Shaping a minibinder against a bacterial sigma factor

A phenylalanine lies on a helical face of the target, with leucines nearby and acidic side chains along the margin. The target is an RNA polymerase sigma factor from the Bacteroidota/Chlorobiota group, and the binder is a 65-residue minibinder that meets it with two helices. All structures and binding effects described here are computed, and none has been measured.

Target sequence: MLRVKDGDLAQLGVLFDRYSLRLYSFFVRHTGRRDVSEDLVQDVFLRILKYRASFRGDAPFTVWMYQMARNVASDHFTKWKNEHPMEEGTADRMESDDRIHDMLVEREEHRLLHKALALLTPEKREVLLLSRFEELTYEEIGKIVQAPVGTIKARVHYALKDLRRAYDELSGRRPDSAATSLNGD

Starting binder sequence: DDRDDRDDRDNRDDRDRKKIKKKIRKIIRKAFRKYIRNKSSGSEDAEEYMRLIIFLIMIYLAVNQ

In silico complex, binder last:
Amino acid sequence: MLRVKDGDLAQLGVLFDRYSLRLYSFFVRHTGRRDVSEDLVQDVFLRILKYRASFRGDAPFTVWMYQMARNVASDHFTKWKNEHPMEEGTADRMESDDRIHDMLVEREEHRLLHKALALLTPEKREVLLLSRFEELTYEEIGKIVQAPVGTIKARVHYALKDLRRAYDELSGRRPDSAATSLNGD
Amino acid sequence: DDRDDRDDRDNRDDRDRKKIKKKIRKIIRKAFRKYIRNKSSGSEDAEEYMRLIIFLIMIYLAVNQ
């Protein structure tokens, strides 16, 4: 029988309840694969528990957590590229059998969005997800990816343009109708 | 002689740890899928899956030592 200190168990439980689904969604959007994303969430929480004593508190926990999430995602992309050198950023596994039933409920826009995200470079996809889906500030994102705020602003700008272009190409739509629905403008 | 047996045992122990770690991760993955389903429906079962996942994460780290 394992002995667990009440503080450690309760604290990990609070973090898991607060962040596990957000991390899962971030990884699904970033990798395009639900099975991989489930493992990556595990990897983040394993690292949180393993390295909890190393958290210095000089930055918000979310910055530290997304630094770990970035690292596990980067390791995944490196492994994946080495195994599939002709398939970069593809979303072919987003359309797995366990997602087919979801498409019957007007999920086509979600499917196209995930495919469009997969066409971005990992660097552009990352900052777009952190800024628009995780709603982190450009200063926080700069600490996570170790880049100046001006670089983050520019990268998000071009990531949005690339996403809009990719979505329009996948949908076959002209900018006047599809771009409006994609940006919510 | 004894060193040769010790080296083979060390390699076998590493393989056994990898097998156990793989099994634990599969169980965590299945529990996490159930956690996602139950959390979105507001079911009280989500908390039990969370406790199972946290317990398995702790065991995984103990095996990883």
């Amino acid at each position: 029988m394992l002995r667990v200190k009440d503080g450690d168990l309760a604290q990990l439980g609070v973090l898991f309840d607060r962040y596990s689904l957000r991390l899962y969604s971030f990884f699904v959007r970033h990798t395009g694969r639900r099975d991989v994303s489930e493992d990556l969430v595990q990897d983040v929480f394993l690292r949180i528990l393993k390295y909890r004593a190393s958290f210095r508190g000089d930055a918000p926990f979310t910055v530290w957590m997304y630094q770990m999430a970035r690292n596990v995602a980067s390791d995944h992309f490196t492994k994946w590229k080495n195994e599939h050198p002709m398939e970069e950023g593809t979303a072919d596994r987003m359309e797995s059998d366990d997602r087919i039933h979801d498409m019957l409920v007007e999920r086509e826009e979600h499917r196209l969005l995930h495919k469009a995200l997969a066409l971005l470079t990992p660097e552009k996809r990352e900052v777009l997800l952190l800024s628009r889906f995780e709603e982190l500030t450009y200063e926080e994102i700069g600490k996570i990816v170790q880049a100046p705020v001006g670089t983050i602003k520019a990268r998000v700008h071009y990531a949005l343009k690339d996403l809009r272009r990719a979505y329009d190409e996948l949908s076959g739509r002209r900018p006047d109708s599809a771009a409006t629905s994609l940006n919510g403008d | 002689d004894d060193r040769d047996d010790r080296d083979d045992r060390d390699n076998r122990d590493d393989r056994d740890r990898k097998k156990i770690k793989k099994k634990i991760r599969k169980i965590i993955r299945k529990a996490f899928r159930k956690y996602i389903r139950n959390k979105s429906s507001g079911s009280e079962d989500a908390e039990e899956y969370m406790r199972l996942i946290i317990f398995l994460i702790m065991i995984y780290l103990a095996v990883n030592q």

That phenylalanine is the target's F16. Each candidate below makes replacements in the binder, starting from the best design so far, and is compared with that design.

What happens with F32->S/R33->N/Y35->F in the first helix, together with I57->T in the second? Result: predicted affinity is much lower, and the starting design stays. The candidate has no reliable bound structure. Beforehand, the binder's F32 lies against target F16, Y24, E38 and V41, and its R33 forms a salt bridge with target E38. Its Y35 covers target F16 and L21, and its I57 meets target L46. Losing a large ring and a charge pair could well be costly, but no one replacement can be blamed.

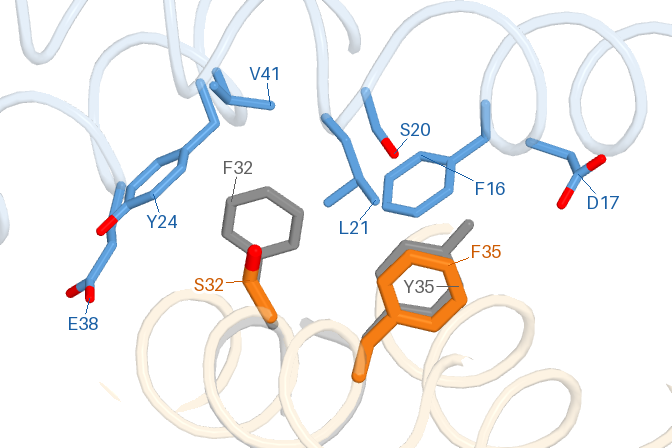
F32->S and Y35->F laid onto the earlier design's pose near target F16, L21, Y24 and E38, with old side chains gray, new ones orange and target residues blue. Here and below, any dashes link polar atoms that lie close in one sampled model; a bond that most other predictions lack is treated as absent in the text.

How does A62->E fare, near the end of the second helix? Result: predicted affinity is lower, so the alanine stays. It has no stable contact with the target, and the glutamate only grazes target L2. The new charge seems to gain little here, though the contacts do not explain the drop.

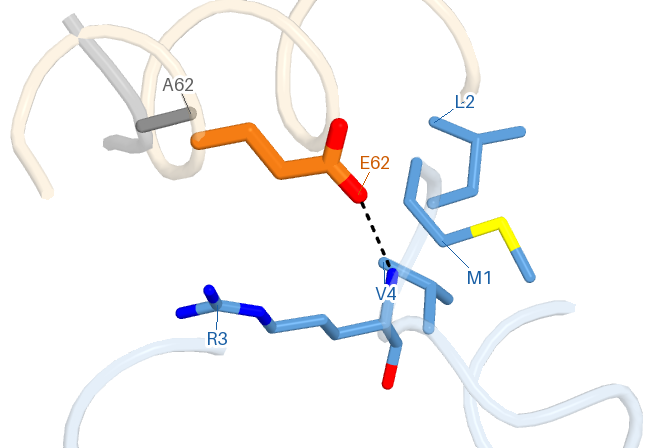
A62->E beside target L2, R3 and V4.

What about M50->K/I53->F, both in the second helix? Result: the pair gives higher predicted affinity and becomes the best design so far. The methionine rests on target G13, F16 and D17. The lysine keeps F16 and D17 and forms a salt bridge with the latter, while the binder's K39 loses its own bridge to D17 and its contact with target L21. At position 53, isoleucine reaches only target F16, whereas phenylalanine also reaches Q42 and F45. The binder's I57 now touches target F45 too. Both charge pairing and fuller aromatic packing may contribute.

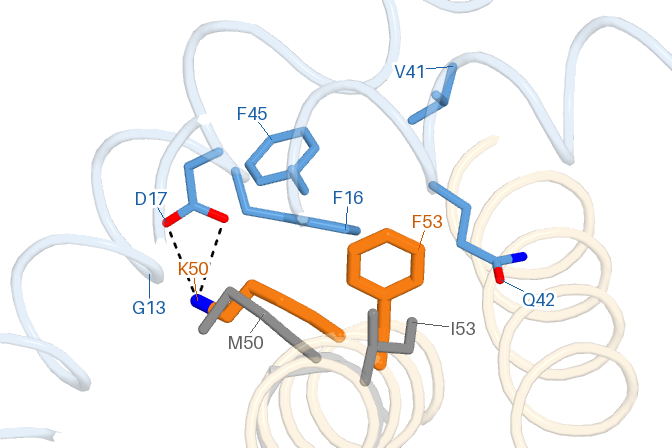
M50->K and I53->F with target F16, D17, Q42 and F45.

Next, what comes of R25->K/R37->A/S40->A in the first helix, with K50->M in the second? Result: this candidate has lower predicted affinity and is set aside. The binder's R25 hydrogen-bonds to target Q42, packs against it and pairs with target D43. Lysine, with fewer hydrogen-bond donors, keeps only the salt bridge. Methionine at 50 gives up the bridge to target D17, which the binder's K39 takes back. Binder positions 37 and 40 have little or no contact either way, so the losses at 25 and 50 are the likelier causes.

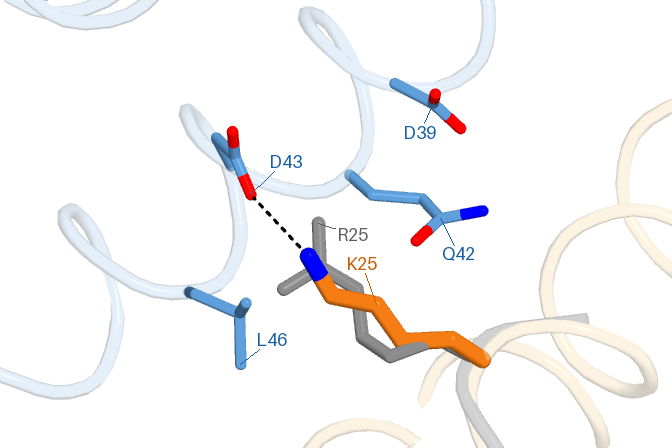
R25->K near target D39, Q42 and D43.

Does I54->V, in the middle of the second helix, make a difference? Result: predicted affinity is about the same, and isoleucine is kept. It touches target L12, while valine touches L9, L12 and F16. Both are branched and nonpolar, which suits this greasy patch, and the wider spread of contacts brings no evident gain.

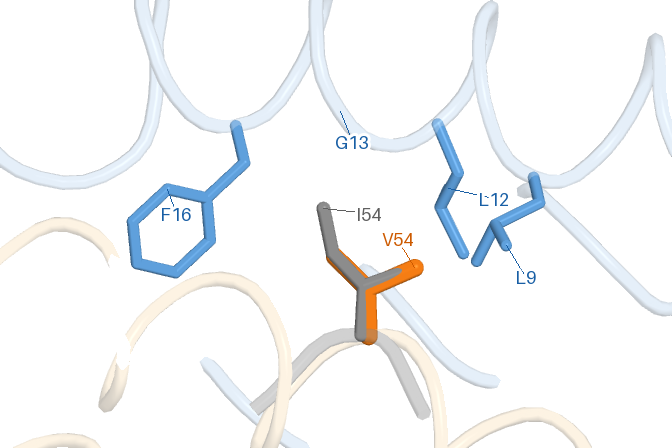
I54->V among target L9, L12 and F16.

What does I36->K do in the first helix? Result: predicted affinity is higher, and the lysine is carried forward. Isoleucine simply leans on target Y24. Lysine lies along target L21, Y24 and E38, hydrogen-bonds to Y24 and forms a salt bridge with E38. The binder's F32 also picks up target L21. Lysine probably suits this boundary because its carbon chain can cover nonpolar surface while its charged tip reaches polar partners.

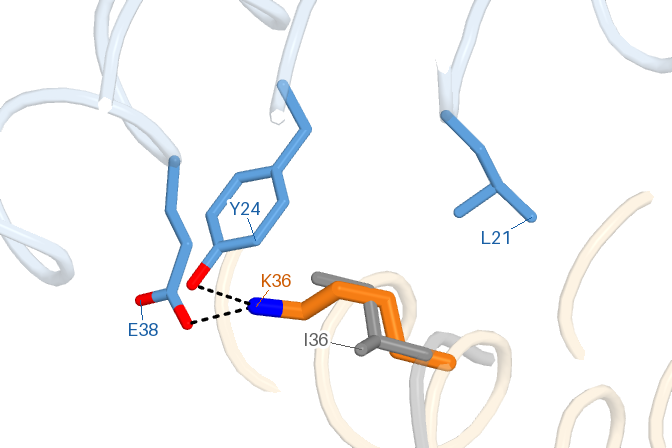
I36->K with target L21, Y24 and E38.

And I57->L, in the second helix? Result: there is little change in predicted affinity, so I57 remains. Both side chains rest against target F45 and L46. They match in size and nonpolar character, and this spot appears to accept either shape.

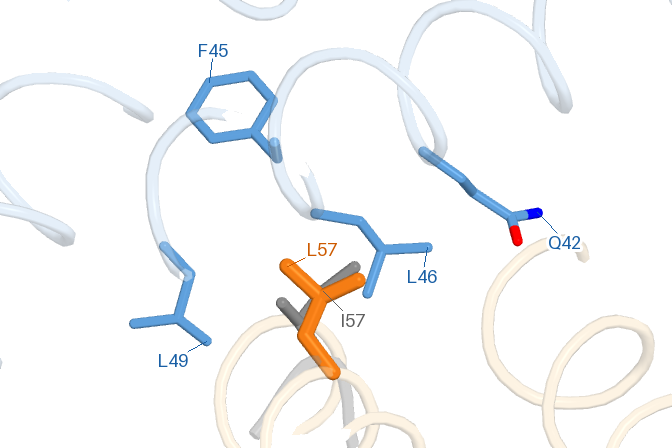
I57->L facing target F45 and L46.

How does I54->V behave now that the binder carries K36? Result: predicted affinity again holds roughly level, and the valine is not adopted. As before, contact with target L12 widens to include L9 and F16. The methyl group that distinguishes isoleucine from valine seems dispensable here.

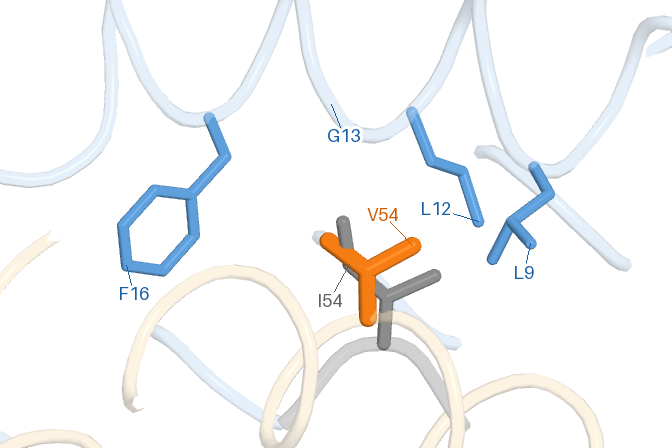
I54->V next to target L9, L12, G13 and F16.

What follows from R29->N in the first helix and L61->E in the second? Result: predicted affinity is essentially unchanged, and neither is kept. Asparagine still lies against target E38, but trades arginine's salt bridge with target D39 for hydrogen bonds to D39 and Q42. Glutamate touches target L49 and K50, just as leucine does. The binder's F53 loses contact with target Q42. Both positions may tolerate polar side chains, although a gain at one could mask a loss at the other.

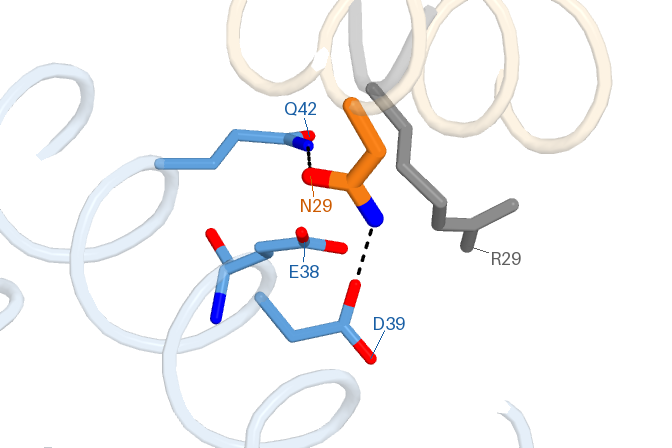
R29->N with target E38, D39 and Q42.

What is the effect of Y35->M, in the first helix? Result: with methionine, predicted affinity is lower, and the tyrosine stays. Both touch target F16 and L21. Nearby, target L21 loses the binder's F32 and gains its K39. The similar contacts leave the drop largely unexplained, but a flat, rigid ring may cover this surface better than a flexible chain.

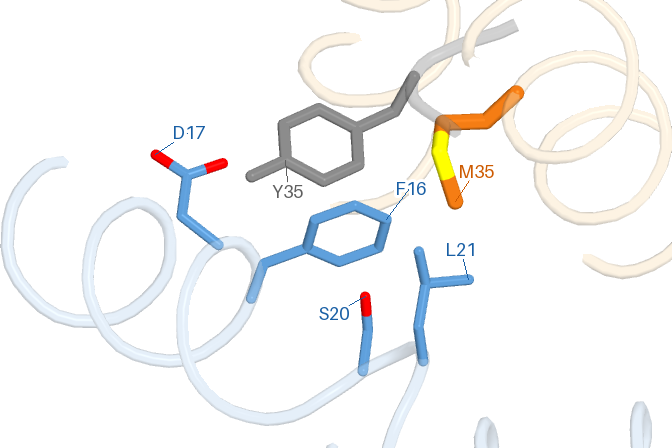
Y35->M beside target F16 and L21.

Where does R29->K/F55->Q/L61->F/A62->E lead, with one replacement in the first helix and three in the second? Result: predicted affinity is higher, making this the best design so far. Lysine at 29 retains target E38 and D39 and adds a salt bridge to target D35. Phenylalanine at 61 keeps the leucine's contacts with target L49 and K50 and extends to L2 and V4, in the loop at the target's N-terminus. Glutamate at 62 lies against target V4 and hydrogen-bonds to its backbone. Position 55 goes from no stable contact to brushing target L9. The binder's I54 also gains target L9 and F16, and its I57 gains target Q42.

Recall that A62->E alone lowers predicted affinity. Perhaps F61 helps hold the loop where the glutamate can reach it, but the gain can be credited only to the whole set.

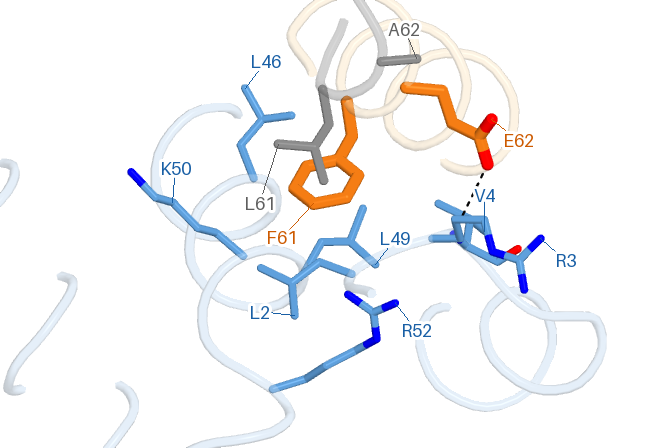
L61->F and A62->E with target L2, V4, L49 and K50.

How about R25->W in the first helix, with I57->L/Y60->D/F61->V in the second? Result: predicted affinity falls much lower, and the candidate is dropped. Tryptophan stays in touch with target D39, Q42 and D43 but cannot form arginine's salt bridge to D43. Aspartate at 60 scarcely reaches target L46, which the tyrosine covers. Valine at 61 touches target L46, L49 and K50 but loses L2 and V4. Leucine at 57 keeps target F45 and L46 and loses Q42. Since I57->L alone made little difference earlier, the other replacements are the stronger suspects.

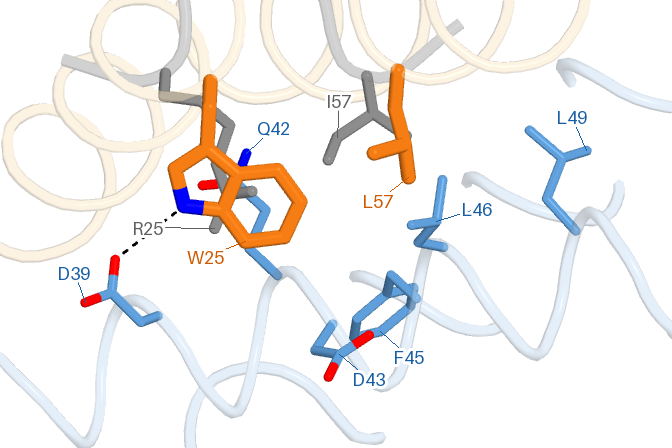
R25->W and I57->L near target D39, Q42, D43, F45 and L46.

What do F32->R/R33->N in the first helix and I54->L/I57->L in the second do together? Result: the candidate's predicted affinity is much lower, so it is not kept. No dependable binding arrangement emerges. In the best design so far, F32 nestles among target F16, S20, L21, Y24, E38 and V41, and R33 pairs with target D35 and E38. The binder's I54 and I57 cover nonpolar surface around target L12 and F45, respectively. A charge in F32's largely nonpolar pocket is a plausible problem, though this candidate does not isolate it.

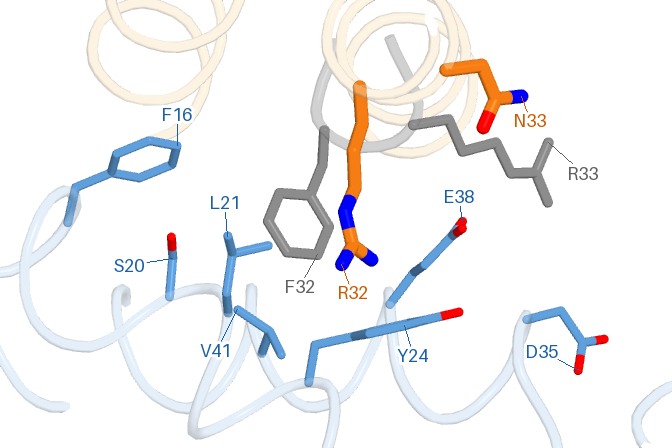
F32->R and R33->N near target F16, Y24, D35, E38 and V41.

What does Y35->L bring to the first helix? Result: much lower predicted affinity, which leaves the tyrosine in place. This single replacement removes the ring that rests on target F16 and L21, and the binder can no longer be placed with confidence. Leucine and methionine are both nonpolar and both fall short, suggesting that the position needs tyrosine's shape, reach or hydroxyl as well.

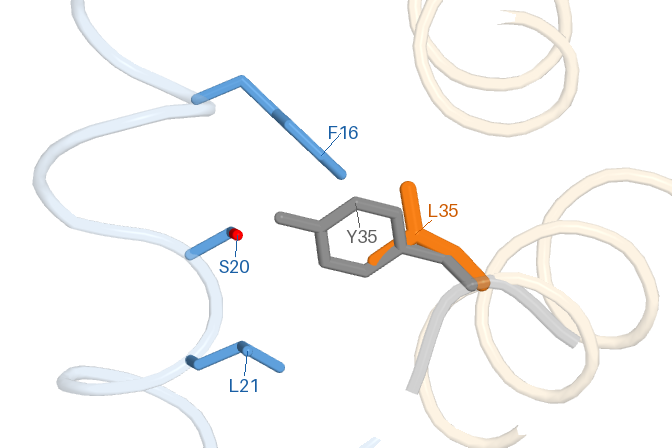
Y35->L near target F16, S20 and L21.

How does K50->N/I54->F fare in the second helix? Result: predicted affinity is far lower, and both are discarded. The bound structure is too uncertain to read new contacts from. The binder's K50 had lain along target G13, F16 and D17, and the shorter, neutral asparagine cannot reproduce its salt bridge to D17. Phenylalanine may be too bulky where the binder's I54 meets target L9, L12 and F16. Either could be responsible.

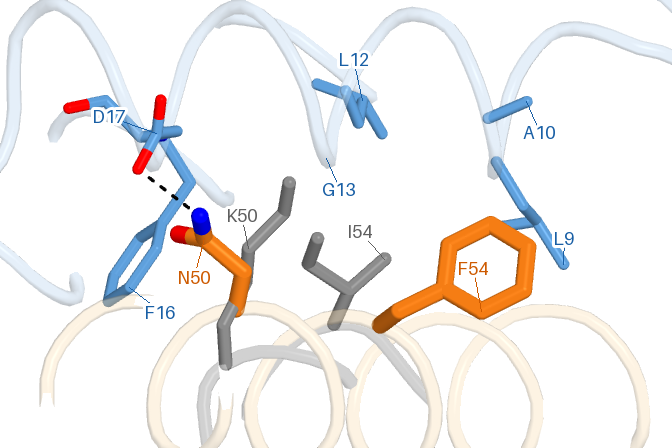
K50->N and I54->F near target L9, L12, F16 and D17.

What results from F32->M/R33->P in the first helix and F53->I/F61->L in the second? Result: here predicted affinity is much lower, and the best design so far stands. No trustworthy complex is obtained. The replacements remove the rings of the binder's F32 and F53, which both touch target F16, and of its F61, which reaches target L2 and V4. Proline erases the salt bridges to target D35 and E38 and tends to break helices. These effects cannot be separated.

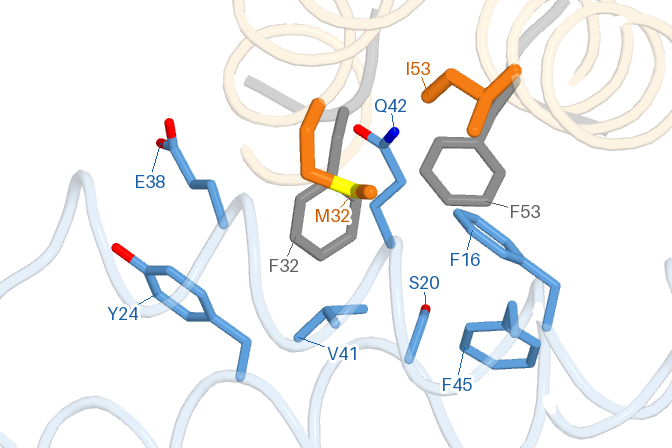
F32->M and F53->I near target F16, Y24, V41, Q42 and F45.

The best design overall carries R29->K/I36->K/M50->K/I53->F/F55->Q/L61->F/A62->E. Its predicted affinity is much higher than that of the starting design, and its interface is modelled with confidence.

Final binder sequence: DDRDDRDDRDNRDDRDRKKIKKKIRKIIKKAFRKYKRNKSSGSEDAEEYKRLFIQLIMIYFEVNQ

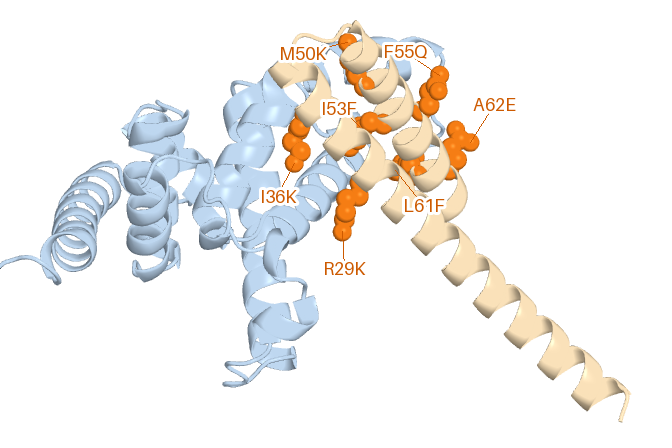
The final complex, with the target pale blue, the binder pale orange and side chains that differ from the start as orange spheres.

So what does this target want from a binder? The predictions favor aromatic rings around target F16, at binder positions 32, 35 and 53, with the most direct evidence for tyrosine at 35. Beside them, they favor medium-sized nonpolar side chains: isoleucine or valine at 54, against target L9 and L12, and isoleucine or leucine at 57, against target F45 and L46. The best design extends this surface with Y60 on target L46, and with F61 and E62 on the target's N-terminal loop.

Along the acidic margin, the predictions favor long, positive side chains. The clearest case is the binder's K36, reaching target Y24 and E38. The binder's R25 pairs with target D43, its K29 and R33 with the D35, E38 and D39 cluster, and its K50 with D17, though these are tested only in combination and position 29 appears more forgiving.

The predictions argue against leucine or methionine at 35, and against glutamate at 62 on its own. They also disfavor combinations that remove the ring at 32 along with the charge at 33, replace the arginine at 25, or put a bulky ring at 54 while losing the lysine at 50.